Researcher: This site on a Bacillaceae sporulation protein mixes exposed strand backbone, hydrophobic side chains and charges. How can a nanobody cover the oily parts while satisfying the polar groups it takes out of water?

The target is: MILRKYMSILGIGSAQIDLILNKEEFSPGECVKGYFLIKGGVIEQQLKRIDCDLVAADLSAGSEGVLETANILTSKQIQADEQNRIDFVFRLPLNLTESNEERSYFFNTRLVFDEGVISKDQDFITVVKGD

The starting nanobody is: EVQLVESGGGLVQPGGSLTLSCAASGSISSNTIFAWYRQAPGKKRELVAEIRRYGTAAYMDSVKGRFTISRDNAKNSVYLQMNSLRAEDTAVYYCAAFIILSPDDGYEHWGQGTLVTVSS

The predicted pose of the binder on its target:
């Protein structure tokens, strides 16, 4: 017990996060819906917040840019080995350029606990022409 | 509880200008987008302009160059400056607030609307 708690403070065996989306293609201005699936680690952890960045990557320029940064403040407690769901809604910017071979988009998600331990996830989406 | 109250609508001649205001009250999330929508009689409500927390704005094509959205975060207020108005801009204009990232269905809020009439 004490060793496992110590390992969680160092980030070893911490809870994990995965963003589950209903589809892969979205239009500019659309609300992207899904949920975060949080899988408990080796000990109970107090969730402080979830941070989510929408990132655009340009292969031709070799660069990435954060288009939008947002967070959910929460006090949910995540039990060891427990699975939890937190609903996810993210409104995309109206003026996004369509995805192509040189331009991709993804969410970078960070799970932040009271101890400062961070768990990360990355989820790609395709931006298509809106109606 | 977020509440949005629009003002500044009225009757204006073609080529004229109006400024719409929206006062937001209640607990305003730092993730909030403000937007202006409009609805003409017999038509679907359409997005006119949106503005994000740090001032990035986007517009529908037909109003680009004529309308300007702005926000004053200290006053929780949003403005729509409408210039070079045309008859087709006649509509009820609604202020809306959307949370960029939300853990539930409570991510959008709407005002009651303010009428803009562009007529000779």
């Amino acid at each position: 017990m004490i060793l496992r708690k110590y390992m969680s403070i160092l980030g070893i065996g911490s809870a994990q996060i995965d963003l589950i989306l209903n589809k892969e293609e979205f239009s500019p201005g659309e609300c992207v819906k899904g949920y975060f699936l949080i899988k408990g680690g080796v000990i109970e952890q107090q969730l402080k917040r979830i941070d989510c960045d929408l990132v655009a990557a340009d292969l031709s320029a070799g660069s990435e840019g954060v288009l939008e940064t947002a967070n959910i403040l929460t006090s949910k407690q995540i039990q060891a080995d427990e699975q939890n769901r937190i609903d996810f809604v993210f409104r995309l910017p109206l003026n996004l350029t369509e995805s192509n071979e040189e331009r991709s988009y993804f969410f970078n998600t960070r799970l932040v606990f009271d101890e400062g331990v961070i768990s990360k996830d990355q989820d790609f989406i395709t931006v298509v022409k809106g109606d | 509880e977020v509440q949005l109250v629009e003002s500044g609508g009225g009757l204006v001649q073609p080529g004229g200008s109006l400024t719409l205001s929206c006062a937001a009250s209640g607990s305003i999330s730092s993730n909030t987008i403000f937007a202006w929508y409009r609805q003409a009689p017999g038509k679907k409500r359409e997005l006119v302009a949106e503005i994000r927390r740090y001032g990035t704005a986007a517009y529908m094509d037909s109003v680009k160059g004529r309308f300007t959205i702005s926000r004053d975060n200290a006053k929780n207020s949003v403005y729509l400056q409408m210039n070079s108005l045309r008859a087709e801009d006649t509509a009820v204009y609604y202020c809306a607030a959307f949370i960029i990232l939300s853990p539930d269905d409570g991510y959008e809020h709407w005002g009651q609307g303010t009428l803009v009439t562009v007529s000779s």

Modeller: The structures and binding effects here are all computed, so they are plausible estimates rather than measurements. Numbering runs sequentially along each chain, not by an antibody scheme. Substitutions are always in the binder, and each design is compared with the best so far, the parent sequence.

Researcher: S102 in CDR3 makes a backbone-to-backbone hydrogen bond with target V89. Tell me what S102R does to affinity.

Modeller: It lowers predicted affinity, so the parent stays. No reliable binding pose emerges; arginine may be too bulky where the two backbones meet.

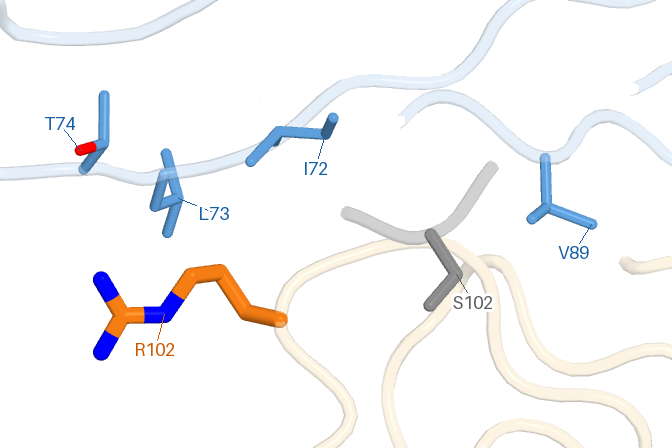
S102R overlaid on the parent's pose, with the old side chain gray, the new one orange, and target I72, T74 and V89 blue. These views use one predicted model apiece and draw its polar contacts as dashes; a bond that most other predictions lack is treated as absent in the text.

Researcher: P103 in CDR3 rests against target I72. Would P103M be considered affinity-maturing?

Modeller: Yes, predicted affinity improves, and this becomes the parent sequence. Methionine reaches target I50, T74 and I86 as well as I72, probably burying more hydrophobic surface.

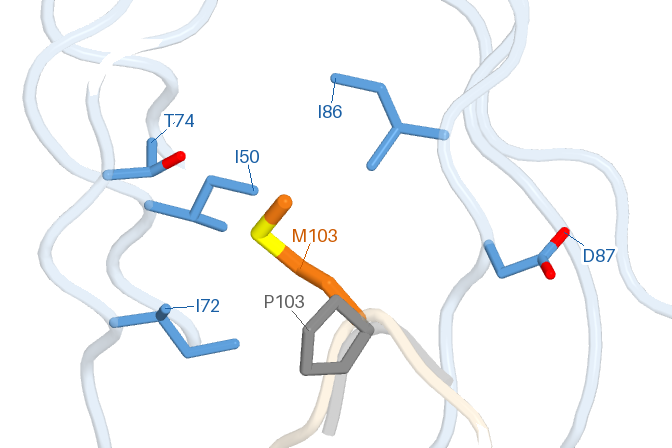
P103M beside target I50, I72, T74 and I86.

Researcher: N31 in CDR1 hydrogen-bonds to the backbone of target N71. In CDR3, M103 covers that hydrophobic patch, while Y107 contacts target C31, K33 and V89, hydrogen-bonding to K33. Describe the change from N31W+M103R+Y107V.

Modeller: Predicted affinity falls sharply, and the parent is kept. The binder's placement becomes uncertain. Charge on a hydrophobic patch and lost hydrogen bonds could both contribute.

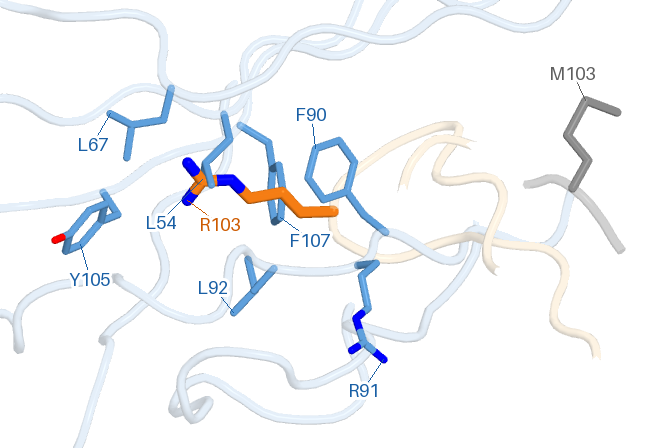
M103R overlaid on the parent's pose, with target L67, F90, R91 and L92.

Researcher: In CDR2, Y54 has no stable target contact and A58 lies against target L94 and N95. I99 in CDR3 grazes target R91. True or false: Y54L+A58G+I99L changes binding very little.

Modeller: False; predicted binding improves, and all three carry forward. The new residues make little contact, but binder R52 gains a hydrogen bond to target R91's backbone, binder R53 one to target T69, and binder D105 a salt bridge to target K33. Binder Y37 and E50 lose their bonds to target R91, and binder L101 leaves target C52. The loops may settle differently, though no single substitution can be credited.

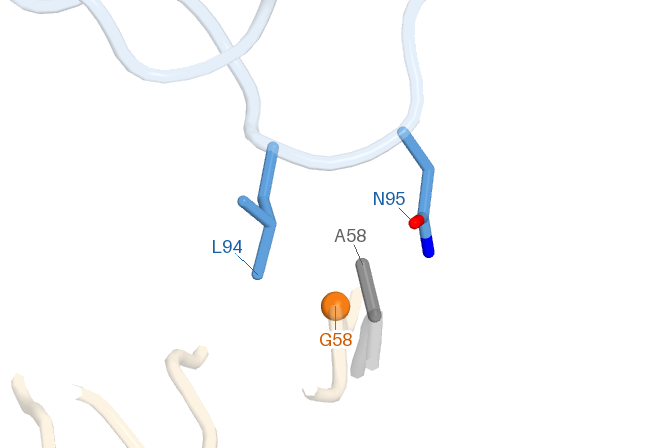
A58G beside target L94 and N95.

Researcher: I100 in CDR3 contacts target E68, A70 and F90 and pairs with the backbone of target R91. Tell me what I100L does to affinity.

Modeller: It lowers predicted affinity, so isoleucine stays. Leucine keeps the same partners, while binder R53 loses a hydrogen bond to target T69 and binder Y59 gains one to target N95. These contacts do not clearly explain the drop; perhaps a beta-branched residue better supports the extended backbone.

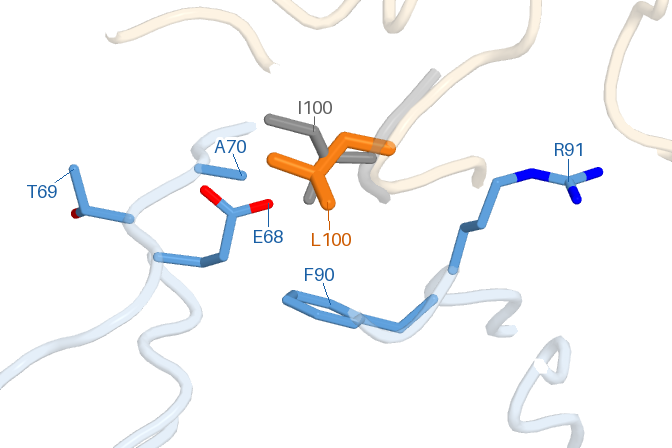
I100L among target E68, A70, F90 and R91.

Researcher: In CDR2, A57 brushes target N95, and G58 brushes target L94 and N95. S102 pairs with target V89. Would A57Y+G58M+S102L count as affinity-maturing?

Modeller: No, it severely erodes predicted affinity, and the parent stands. There is no dependable pose to inspect, but three larger side chains may crowd the interface.

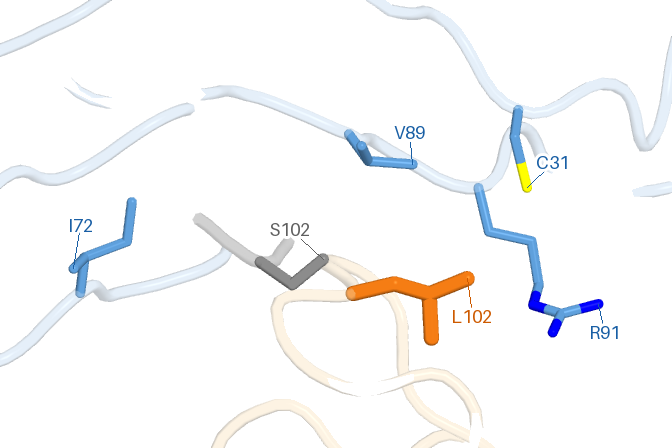
S102L with target C31, I72, V89 and R91.

Researcher: R53 in CDR2 hydrogen-bonds to the backbone and side chain of target T69. Describe the change from R53T.

Modeller: Predicted affinity holds about steady, and the parent is unchanged. Threonine only skims target E68 and T69, while binder Y59 gains a backbone hydrogen bond to target N95. The arginine's bonds appear dispensable.

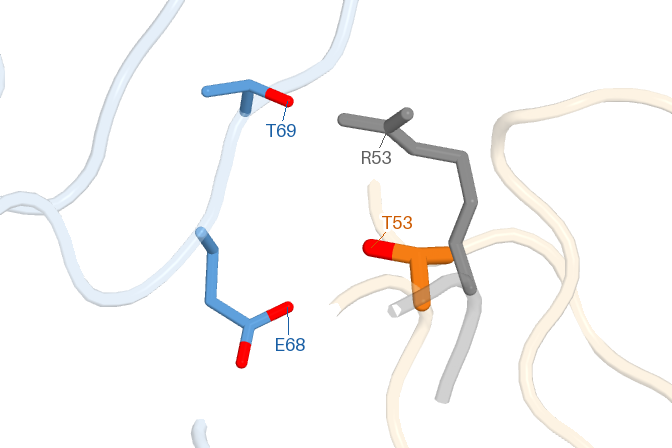
R53T beside target E68 and T69.

Researcher: N31 touches target A70 and N71. In CDR2, E50 contacts target L94 and bonds to its backbone. R52 salt-bridges target E68, lies against target P93 and bonds to the target backbone at R91 and L92. True or false: N31Q+E50V+R52K changes binding very little.

Modeller: False; predicted binding deteriorates greatly, so none is kept. The complex has no trustworthy arrangement. Lysine preserves charge but probably cannot reproduce arginine's hydrogen-bond network, and valine cannot make glutamate's side-chain bond.

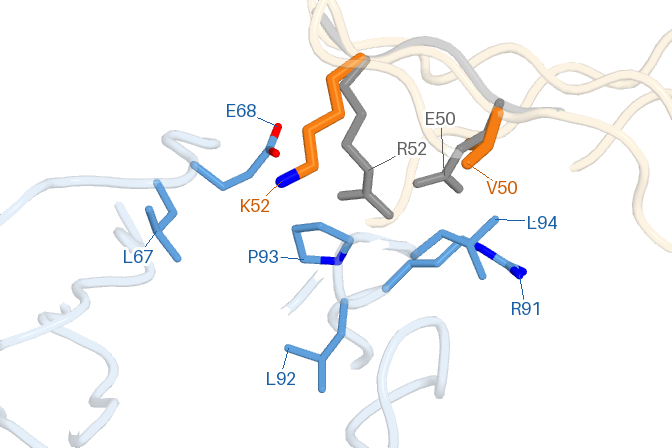
R52K and E50V overlaid on the parent's pose, near target E68, R91, P93 and L94.

Researcher: G58 lightly touches target L94 and N95, and D105 in CDR3 salt-bridges target K33. Tell me what G58E+D105P does to affinity.

Modeller: It lowers predicted affinity, leaving the parent in place. Glutamate contacts both target residues and bonds to N95, while proline merely grazes target V89. The salt bridge disappears, as do hydrogen bonds from binder E50 to target L94 and binder R53 to target T69. Those losses plausibly outweigh the gain.

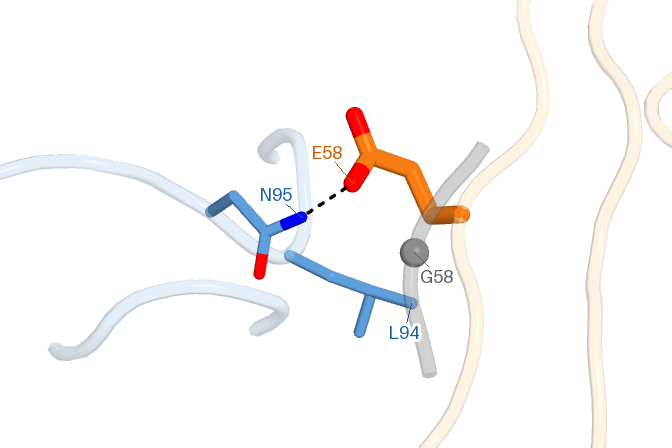
G58E beside target L94 and N95.

Researcher: Take the same glycine, next to target L94 and N95. Would G58N alone be affinity-maturing?

Modeller: No, it erodes predicted affinity, so glycine stays. Asparagine sits against both residues, but the binder loses R53's hydrogen bond to target T69 and D105's bridge to target K33. Filling this space may shift the binder at a cost elsewhere.

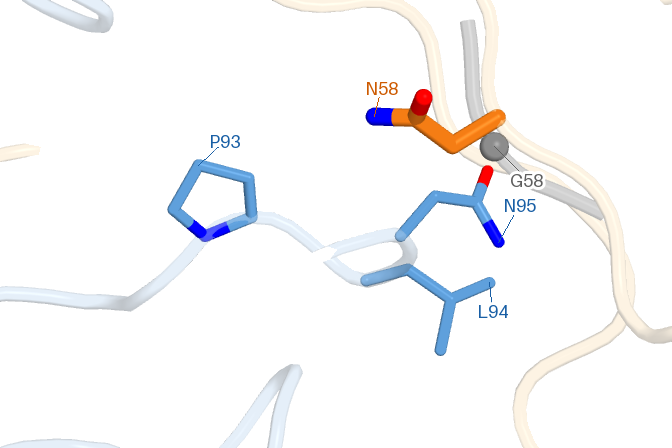
G58N beside target P93, L94 and N95.

Researcher: R52 links target E68 with the target backbone at R91 and L92, while I100 touches target E68, A70, F90 and R91. Describe the change from R52L+I100K.

Modeller: Predicted affinity falls steeply, and the parent remains. No convincing pose is found. Removing a salt bridge and placing charge against target F90 could each be costly.

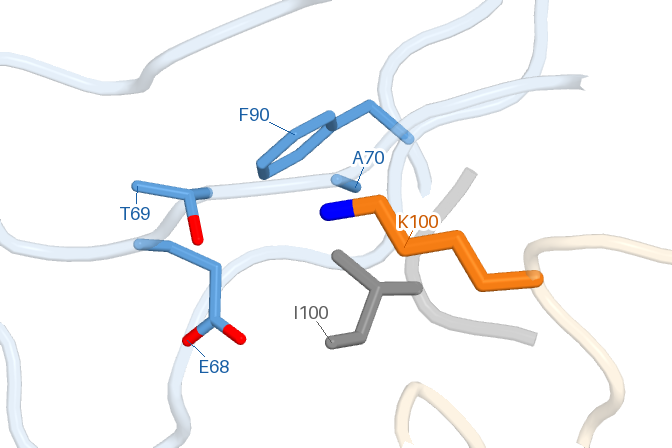
I100K overlaid on the parent's pose, near target E68, A70 and F90.

Researcher: Now take R52 alone, with that salt bridge and those backbone bonds. True or false: R52G changes binding very little.

Modeller: False; predicted binding deteriorates, so arginine stays. Glycine scarcely reaches target E68. Binder R53 trades its hydrogen bonds to target T69 for packing there and a backbone bond to target E68, and binder L54 meets target V66. This apparently cannot replace the arginine's network.

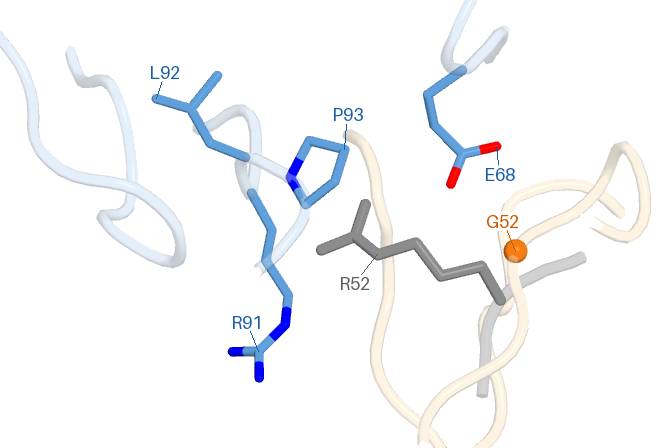
R52G with target E68, R91, L92 and P93.

Researcher: R53 bonds to target T69, I100 rests on target E68, A70 and F90, and M103 now touches target I72 and I86. Tell me what R53T+I100V+M103P does to affinity.

Modeller: It raises predicted affinity, giving a new parent sequence. Threonine contacts target E68, hydrogen-bonding through backbone and side chain. Valine loses target A70 but keeps the other partners, including the backbone bond to target R91. Proline only brushes target I86 and D87, and binder Y59 bonds to target N95. Since R53T alone is about neutral, the benefit may depend on the combination.

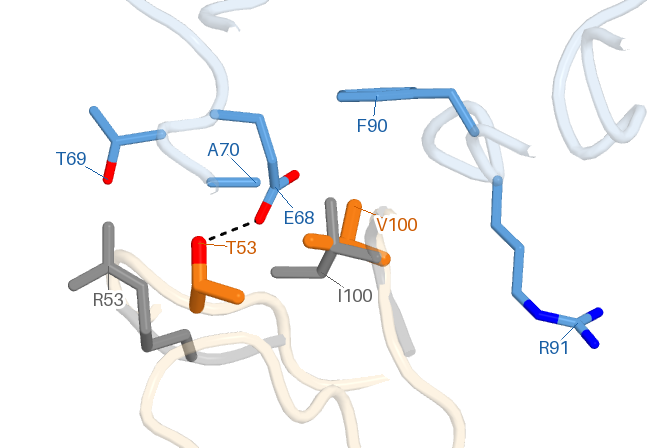
I100V and R53T among target E68, T69, A70, F90 and R91.

Researcher: I33 in CDR1 lies against target R91, and P103 skims target I86 and D87. Would I33Y+P103N be considered affinity-maturing?

Modeller: Yes, predicted affinity improves, and both carry forward. Tyrosine stays against target R91, asparagine contacts target I72, and binder V100 gains target A70. The binder loses R52's bond to target L92, Y59's bond to target N95 and T53's packing against target E68. An aromatic ring may suit arginine's flat, charged end, but neither substitution is tested alone.

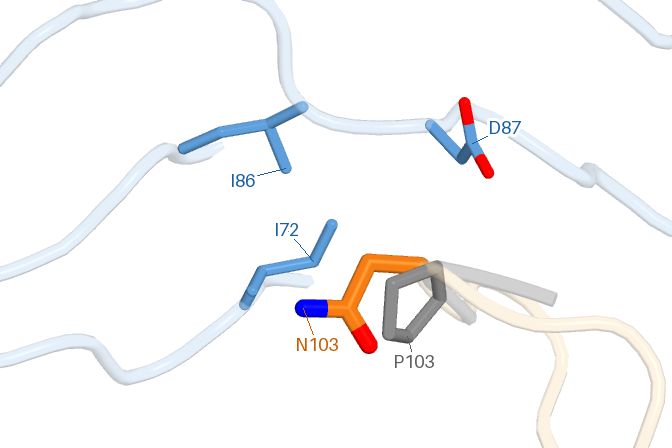
P103N beside target I72, I86 and D87.

Researcher: R52 salt-bridges target E68, rests on target P93 and bonds to target R91's backbone. T53 hydrogen-bonds to target E68, and V100 contacts target E68, A70 and F90 while pairing with target R91. Describe the change from R52Y+T53K+V100R.

Modeller: Predicted affinity drops a long way, so the parent sequence is retained. The pose is too uncertain to assign new contacts. Tyrosine cannot form the salt bridge, and arginine at 100 may fit poorly against target A70 and F90, but the three effects cannot be separated.

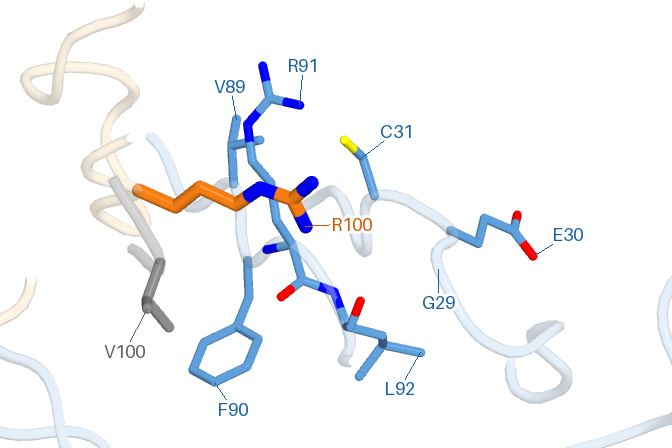
V100R overlaid on the parent's pose, with target V89, F90, R91 and L92.

Researcher: Which design is best overall?

Modeller: The one carrying I33Y+R53T+Y54L+A58G+I99L+I100V+P103N. It is predicted to bind far better than the start, with a confidently modelled interface.

Its sequence is: EVQLVESGGGLVQPGGSLTLSCAASGSISSNTYFAWYRQAPGKKRELVAEIRTLGTAGYMDSVKGRFTISRDNAKNSVYLQMNSLRAEDTAVYYCAAFLVLSNDDGYEHWGQGTLVTVSS

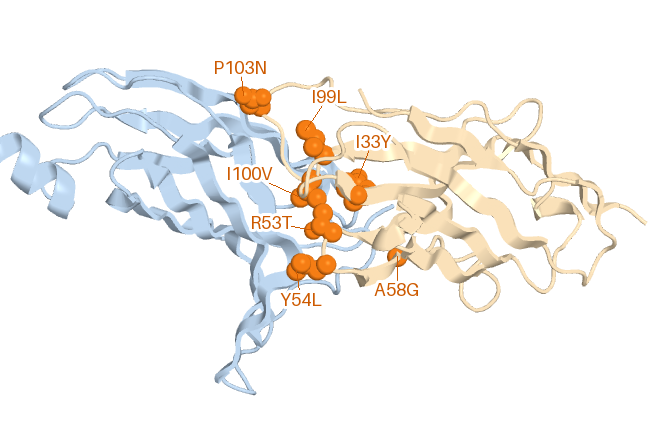
The final complex, with the target pale blue, the binder pale orange, and side chains that differ from the start as orange spheres.

Researcher: What does this target want from a binder?

Modeller: The predictions favor a CDR3 that pairs with the target backbone at R91 and V89 through binder positions 100 and 102. Beta-branched valine or isoleucine suits 100, and small serine suits 102. Between them, L101 covers target A70, I72, F88 and F90. Binder position 103 is more permissive, with methionine, proline and asparagine each appearing in an improved design.

In CDR2, they favor arginine at 52 to engage target E68 and nearby backbone, and little bulk at 58. In the best design, binder T53 also bonds to target E68, binder L47 and E50 hold target L94, and binder Y33, F98 and E108 surround target R91 with aromatic rings and an opposite charge.

They disfavor replacing binder R52, enlarging 58 or 102, and putting leucine at 100. Positive charge at 100 or 103 also looks risky, although that evidence comes only from combined substitutions.